# Designing an antibody Fv against a TonB C-terminal domain-containing protein

The target was a TonB C-terminal domain-containing protein from Bacteroidota.

Target sequence: MKTVITKTVIAVIFAAFSFTSAQADGLKDNNEKKLLTNSVKRQITYPESAKIENKTGIVLVDLFVTENGKLVINQINASDNVFKSHVEKKIEEMNKYNDYSGLIGQNLLYKFKFNLE

Starting Fv, with heavy (H:) and light (L:) chains each numbered sequentially: VH: DVQLQESGPSLVKPSQTLSLTCSVTGDSITSDRWSWIRKFPGNRLEYMGYVSPKGKTYYNPSLKSRISITRDTSKNQYYLDLNSVTTEDTATYYCANDDLEYWGQGTLVTVSA VL: DIVLTQSPATLSVTPGNSVSLSCRASQSVNKVLHWYQQKSHESPRLLIKAASERISGIPSRFSGSGSGTDFTLSINSVETEDFGMYFCQQSYMRPRTFGGGTKLEIK

Every structure and binding outcome described here was predicted by computation rather than measured.

## The light chain at the target's strands

The first variant had glutamine in place of L:Asn30 and phenylalanine in place of L:Tyr92, and predicted binding was greatly reduced. L:Asn30, in CDR-L1, had rested against the target's Val72 and hydrogen-bonded to Asn74 and the Ile73 backbone (target residues carry no prefix). L:Tyr92, in CDR-L3, had lain against Phe64 and Val72, hydrogen-bonded to Asn74 and shared a backbone hydrogen bond with Glu67. The variant could not be placed reliably on the target, and the starting Fv remained the working design.

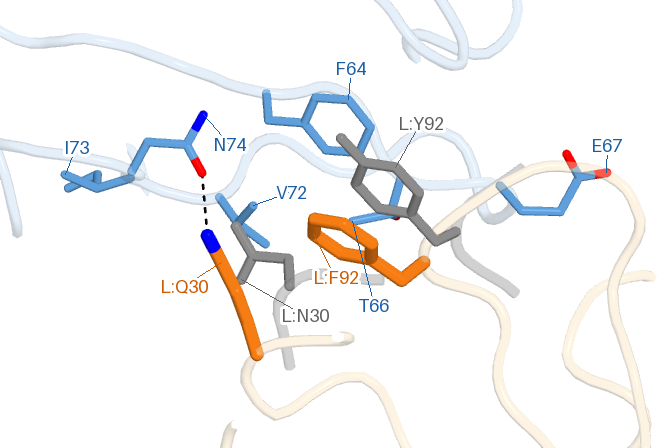
Glutamine in place of L:Asn30 and phenylalanine in place of L:Tyr92, with old side chains gray, new ones orange, and the target's Phe64, Glu67, Val72, Ile73 and Asn74 blue. Here and below, any dashes link polar atoms that lie close in one sampled model; only those that persist from model to model count as bonds in the text.

Lysine in place of H:Arg33, with phenylalanine in place of L:Tyr92, was predicted to be highly damaging. From CDR-H1, the arginine had leaned on Asn68 and hydrogen-bonded to Ser101 and the backbone of Glu67 and Asn68. Lysine lacks the broad guanidinium group suited to such a network, but no dependable model emerged, and either substitution could have been responsible.

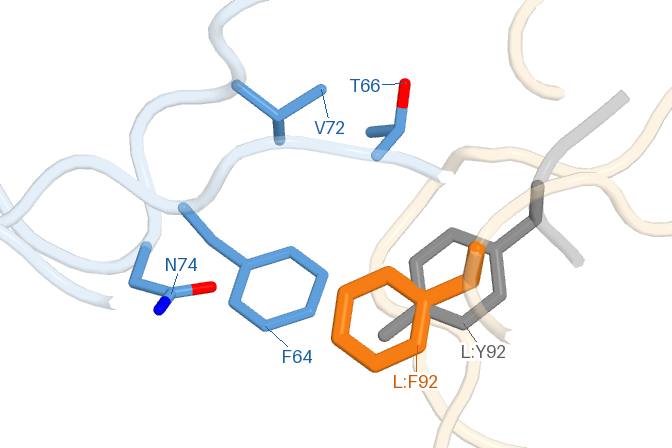
Phenylalanine in place of L:Tyr92, near the target's Phe64, Thr66, Val72 and Asn74.

Phenylalanine in place of L:Asn30 was predicted to destabilize the complex severely. Its position was uncertain, but a phenyl ring cannot reproduce the amide's hydrogen bonding to Ile73 and Asn74. This site probably needed a compact polar group more than extra hydrophobic surface beside Val72.

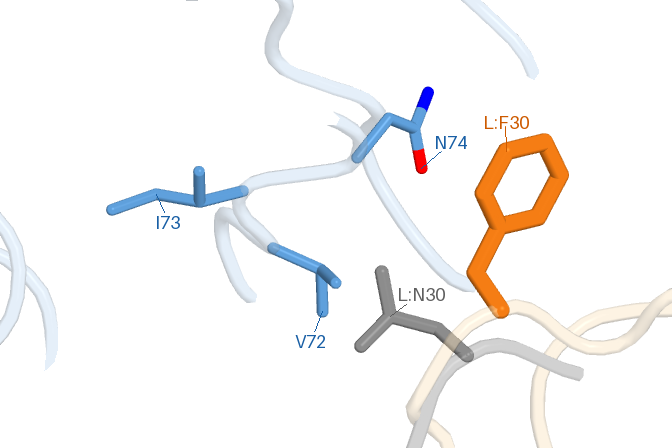
Phenylalanine in place of L:Asn30, beside the target's Val72, Ile73 and Asn74.

With phenylalanine in place of L:Tyr92 as the only substitution, predicted binding was again sharply reduced, leaving no trustworthy binding geometry. Only a hydroxyl had been removed, which suggested that the hydrogen bond to Asn74 was important. This substitution could have accounted for the first two outcomes, so its partners there could not be judged.

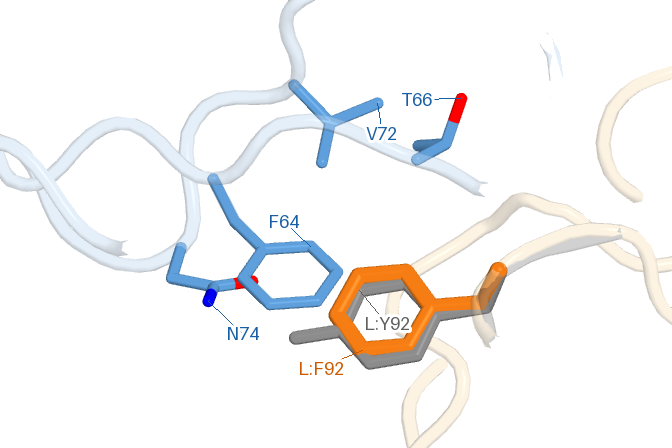
Phenylalanine in place of L:Tyr92, overlaid on the earlier design's pose with the target's Phe64, Thr66, Val72 and Asn74.

Leucine in place of L:Val32, in CDR-L1, was predicted to be very damaging. Valine had only grazed Thr66 and Val72. The longer leucine may have crowded this space or disturbed the loop, although the model was too uncertain to show either.

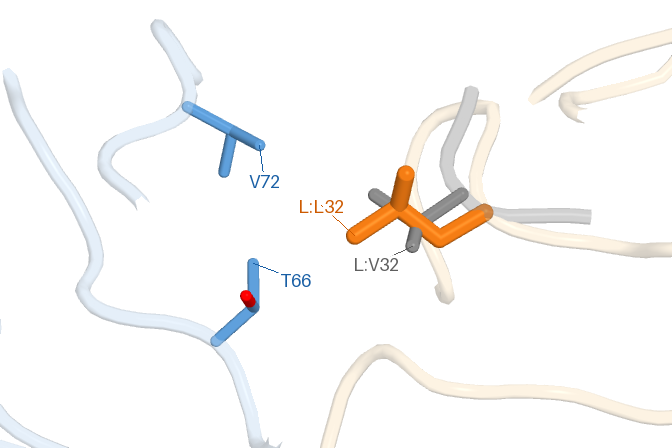
Leucine in place of L:Val32, next to the target's Thr66 and Val72.

## CDR-L3 and the loop at Glu67 and Asn68

Threonine in place of L:Val32 and leucine in place of L:Ser91 together reduced predicted binding. The serine had hydrogen-bonded to Asn68 and paired its backbone with that of Glu67. Leucine replaced a hydroxyl with bulk, while threonine added polarity near Thr66 and Val72. The new contacts could not be established, nor the effects separated.

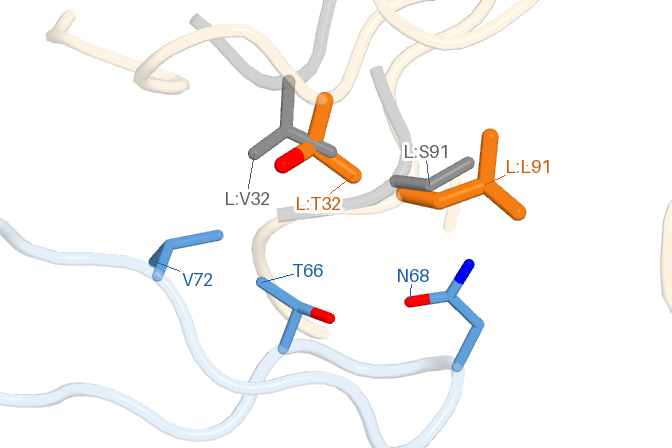
Leucine in place of L:Ser91 and threonine in place of L:Val32, with the target's Thr66, Asn68 and Val72.

Histidine in place of L:Arg94 was predicted to be tolerated. Arginine had touched Glu67 and Ile104 and formed a salt bridge with Glu67, whereas histidine kept only the packing against Glu67. This particular salt bridge therefore seemed dispensable. With nothing gained, the working design kept arginine.

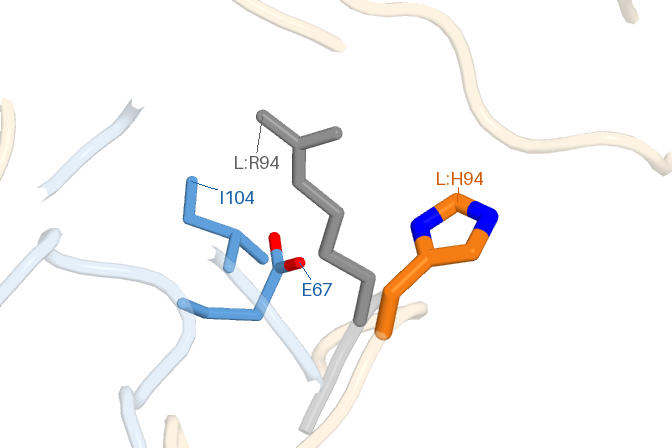
Histidine in place of L:Arg94, near the target's Glu67 and Ile104.

The next variant combined threonine in place of L:Ser91, asparagine in place of L:Arg94 and lysine in place of L:Arg96, and was predicted to destabilize the complex strongly. Both arginines had packed against Glu67 and paired with its charge, beside the serine's bond to Asn68. Shortening both and neutralizing one may have loosened the hold on this loop, but no reliable arrangement was found.

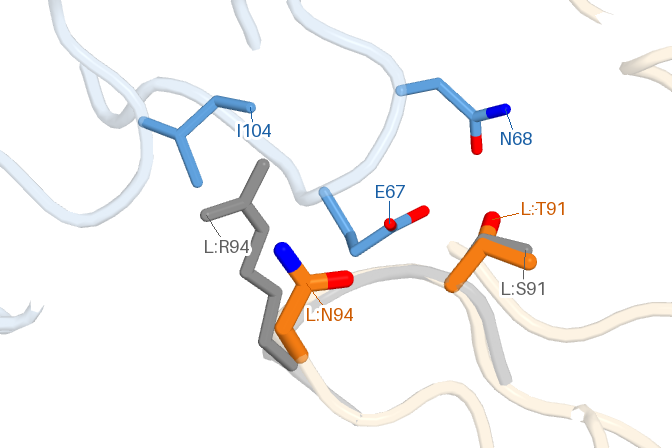
Asparagine in place of L:Arg94 and threonine in place of L:Ser91, overlaid on the earlier design's pose with the target's Glu67, Asn68 and Ile104.

Glycine in place of L:Arg96 greatly reduced predicted binding and left the Fv's placement unresolved. Glycine could supply neither the packing nor the salt bridge that arginine had offered Glu67, and it may also have made CDR-L3 more flexible. The working design was still the starting Fv.

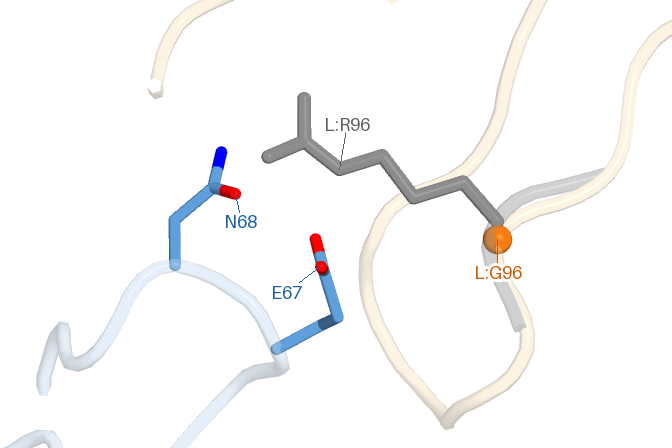
Glycine in place of L:Arg96, beside the target's Glu67 and Asn68.

## CDR-H2, CDR-L1 and the interface rim

With aspartate in place of H:Ser52 and isoleucine in place of L:Val29, predicted binding was improved, and both entered the working design. Neither position, in CDR-H2 and CDR-L1 respectively, touched the target consistently before or after. Elsewhere, L:Val32 settled against Thr66 and L:Tyr92 lost its packing against Val72. A small adjustment of the loops was plausible, but the contacts did not reveal which substitution helped.

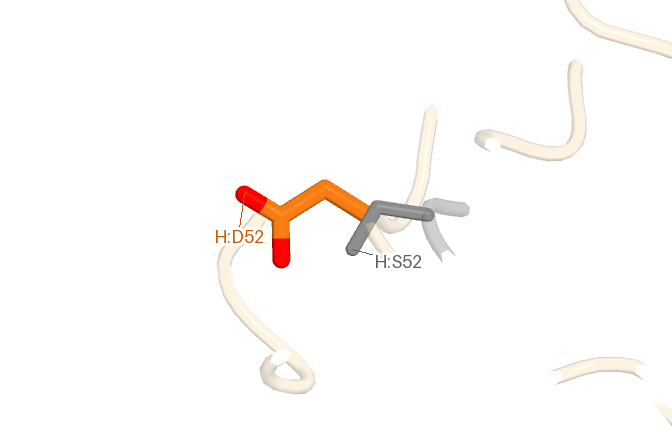
Aspartate in place of H:Ser52, with no target residue close enough to be drawn.

Asparagine in place of H:Arg33, isoleucine in place of H:Tyr50 and isoleucine in place of L:Asn30 were together predicted to be severely damaging. No credible complex was obtained. Asparagine probably lacked arginine's reach toward Glu67 and Asn68, and L:Ile30, like phenylalanine earlier, had no polar side chain for Ile73 and Asn74. H:Tyr50 had merely brushed Glu67 and Ile104, though its replacement may also have contributed.

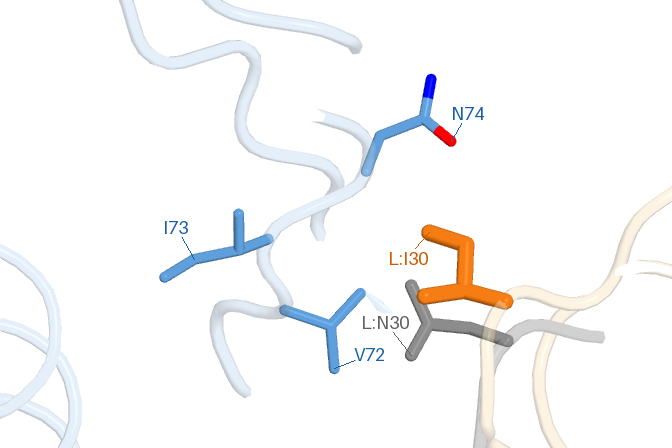
Isoleucine in place of L:Asn30, with the target's Val72, Ile73 and Asn74.

Glycine in place of H:Tyr58, in CDR-H2, was predicted to be advantageous and was carried forward. Tyrosine had made only glancing contact with Glu67, glycine made no lasting contact, and L:Arg94 no longer lay against Ile104. These losses did not explain the gain. Removing the ring may have given neighboring side chains more room around Glu67.

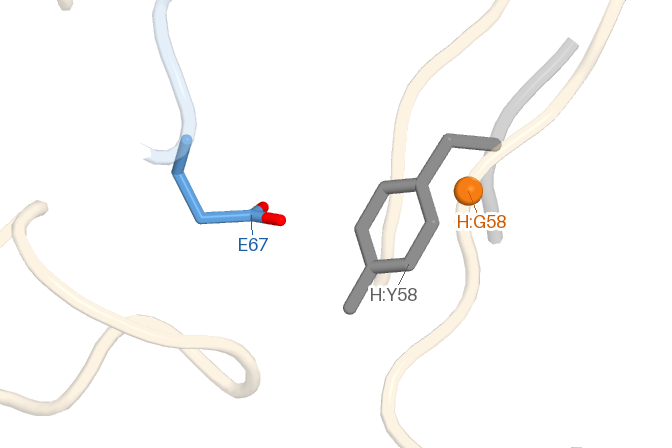
Glycine in place of H:Tyr58, near the target's Glu67.

Asparagine in place of L:Lys31 and glutamine in place of L:His34 left predicted binding essentially unchanged. Neither original CDR-L1 residue had engaged the target, and of the replacements only L:Asn31 skimmed it, at Val72. The salt bridge between L:Arg96 and Glu67 disappeared without an evident net cost, hinting that this arginine offered more than its charge. The variant was not adopted.

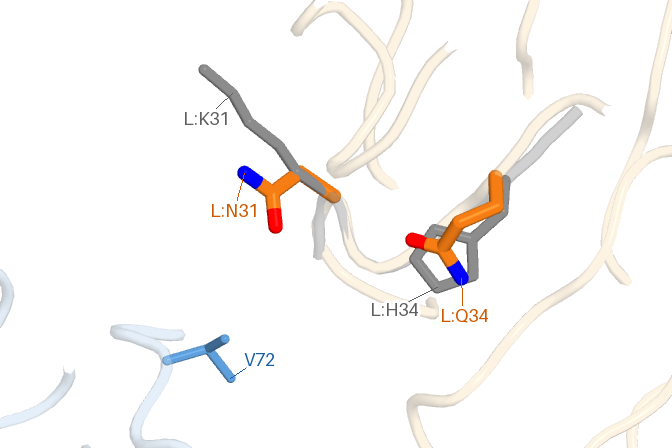
Asparagine in place of L:Lys31 and glutamine in place of L:His34, with the target's Val72.

Glutamine in place of L:His34, now with valine in place of L:Ile55 in CDR-L2, was predicted to be tolerated. Old and new residues alike lacked persistent contact with the target, consistent with the neutral outcome. The working design stayed as it was.

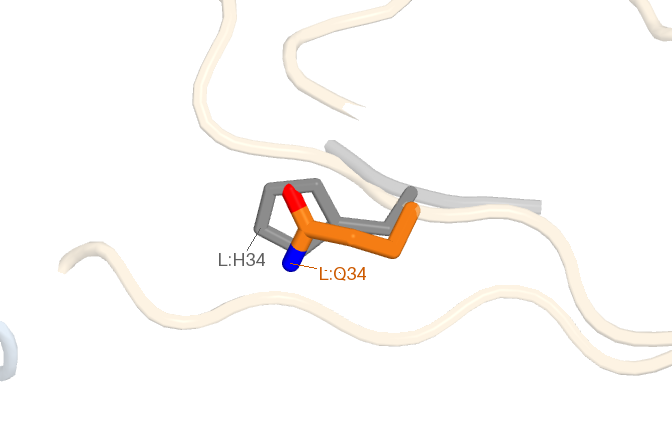
Glutamine in place of L:His34, with no target residue near enough to show.

## Both chains around Glu67 and Asn68

Lysine in place of H:Arg33 and methionine in place of L:Arg96 were predicted to destabilize the complex. In the working design, H:Arg33 by now lay against Asn68, hydrogen-bonded to its backbone and formed a salt bridge with Asp99. Lysine instead bonded only to Ser101. Methionine preserved the packing against Glu67 but had no charge to pair with it, and H:Asp98 in CDR-H3 lost a hydrogen bond to Asn68. The thinner polar network probably explained the decline, and neither substitution was kept.

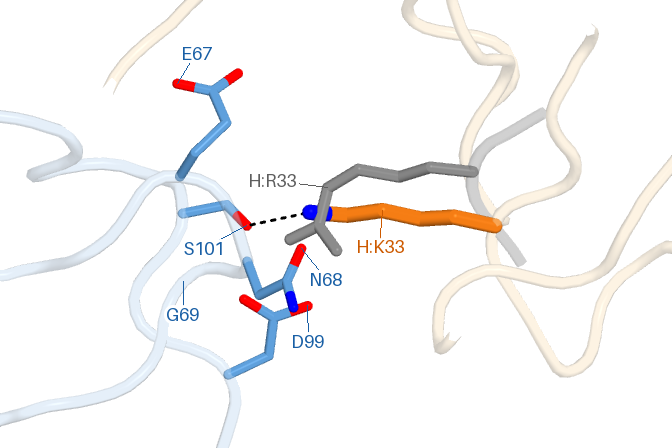
Lysine in place of H:Arg33, among the target's Glu67, Asn68, Gly69, Asp99 and Ser101.

Tryptophan in place of H:Tyr50, asparagine in place of L:Lys31 and valine in place of L:Ile55 were predicted to stabilize the complex, and all three joined the working design. Where tyrosine had scarcely reached Glu67 and Ile104, tryptophan hydrogen-bonded to Glu67, presumably through its indole NH. The light-chain substitutions made no steady contacts and had each appeared in a neutral variant. Tryptophan was thus the likeliest contributor, although it was never tested alone.

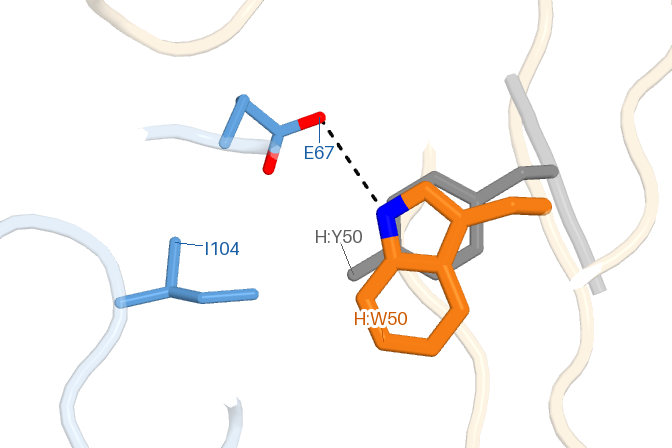
Tryptophan in place of H:Tyr50, beside the target's Glu67 and Ile104.

With valine in place of H:Ile29, tyrosine in place of H:Trp50 and tyrosine in place of H:Gly58, predicted binding was greatly reduced. The restored tyrosines only grazed Glu67, and the tryptophan's hydrogen bond was gone. H:Arg33 left Asp99 and the Asn68 backbone for the charge and backbone of Glu67, while H:Asp98 lost a backbone hydrogen bond to Asn68 and L:Ser91 gained a bond to that residue. The new contacts apparently did not compensate. This supported the earlier CDR-H2 substitutions, though H:Val29 in CDR-H1, with no steady target contact, could have acted indirectly.

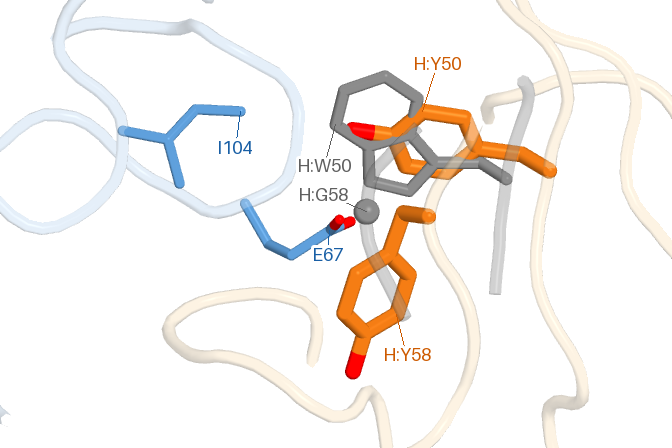
Tyrosines in place of H:Trp50 and H:Gly58, with the target's Glu67 and Ile104.

Phenylalanine in place of L:Tyr92 and glycine in place of L:Arg94 were predicted to be highly damaging. Phenylalanine lay against Phe64 and Val72, as tyrosine did in the working design, but lacked its hydrogen bonds to Asn74 and the Glu67 backbone. Glycine offered Glu67 a backbone hydrogen bond instead of packing and a salt bridge. The Fv shifted, and Glu67 also lost its bond to H:Trp50 and its salt bridge with L:Arg96. Aromatic packing alone seemed unable to hold the Fv in position.

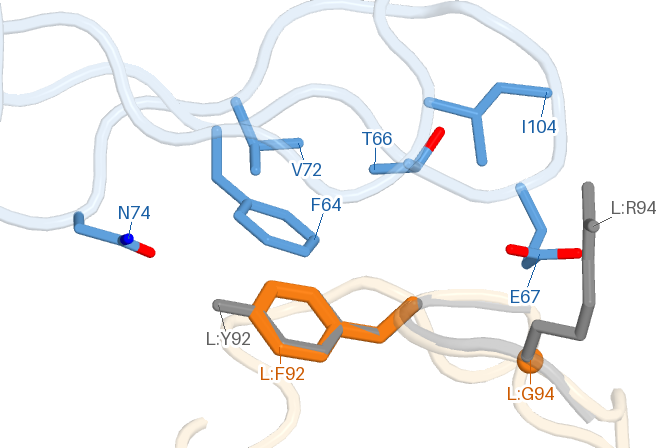
Phenylalanine in place of L:Tyr92 and glycine in place of L:Arg94, with the target's Phe64, Glu67, Val72, Asn74 and Ile104.

## The interface as a whole

The best design carried H:Trp50, H:Asp52, H:Gly58, L:Ile29, L:Asn31 and L:Val55. Its predicted binding was greatly improved over the starting Fv, and its interface was modelled with confidence.

Final sequence: VH: DVQLQESGPSLVKPSQTLSLTCSVTGDSITSDRWSWIRKFPGNRLEYMGWVDPKGKTGYNPSLKSRISITRDTSKNQYYLDLNSVTTEDTATYYCANDDLEYWGQGTLVTVSA VL: DIVLTQSPATLSVTPGNSVSLSCRASQSINNVLHWYQQKSHESPRLLIKAASERVSGIPSRFSGSGSGTDFTLSINSVETEDFGMYFCQQSYMRPRTFGGGTKLEIK

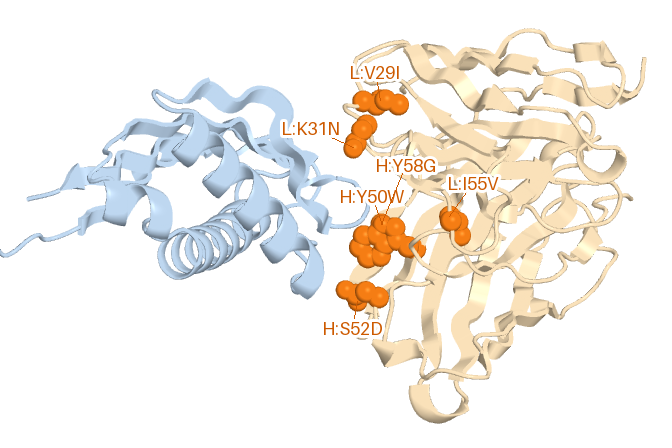
The whole final complex, with the target pale blue, the binder pale orange and the side chains that differ from the start as orange spheres.

At the target's strands, the predictions favored packing combined with hydrogen bonding: a compact amide at L:Asn30 for Val72, Ile73 and Asn74, a hydroxyl-bearing ring at L:Tyr92 for Phe64, Val72 and Asn74, and a small side chain at L:Val32 against Thr66.

Around Glu67, they favored the long, positive L:Arg96, a hydrogen-bond donor at H:Trp50 and backbone pairing from L:Ser91 and L:Tyr92, while L:Arg94 could give way to histidine. H:Arg33 linked Asn68 with Asp99, and H:Asp98 also held Asn68. At the rim, they favored glycine over H:Tyr58, and H:Asp52 with L:Ile29 as a pair. H:Lys56 lay near the like-charged Lys28, a possible repulsion that went untested.

The predictions argued against removing the L:Tyr92 hydroxyl, putting hydrophobic residues in place of L:Asn30, enlarging L:Val32 or stripping away the L:Arg96 side chain. Replacing H:Arg33 or L:Ser91 was also disfavored, though only tested in combinations. Every predicted gain came from keeping these central residues and changing positions that had made little or no contact with the target.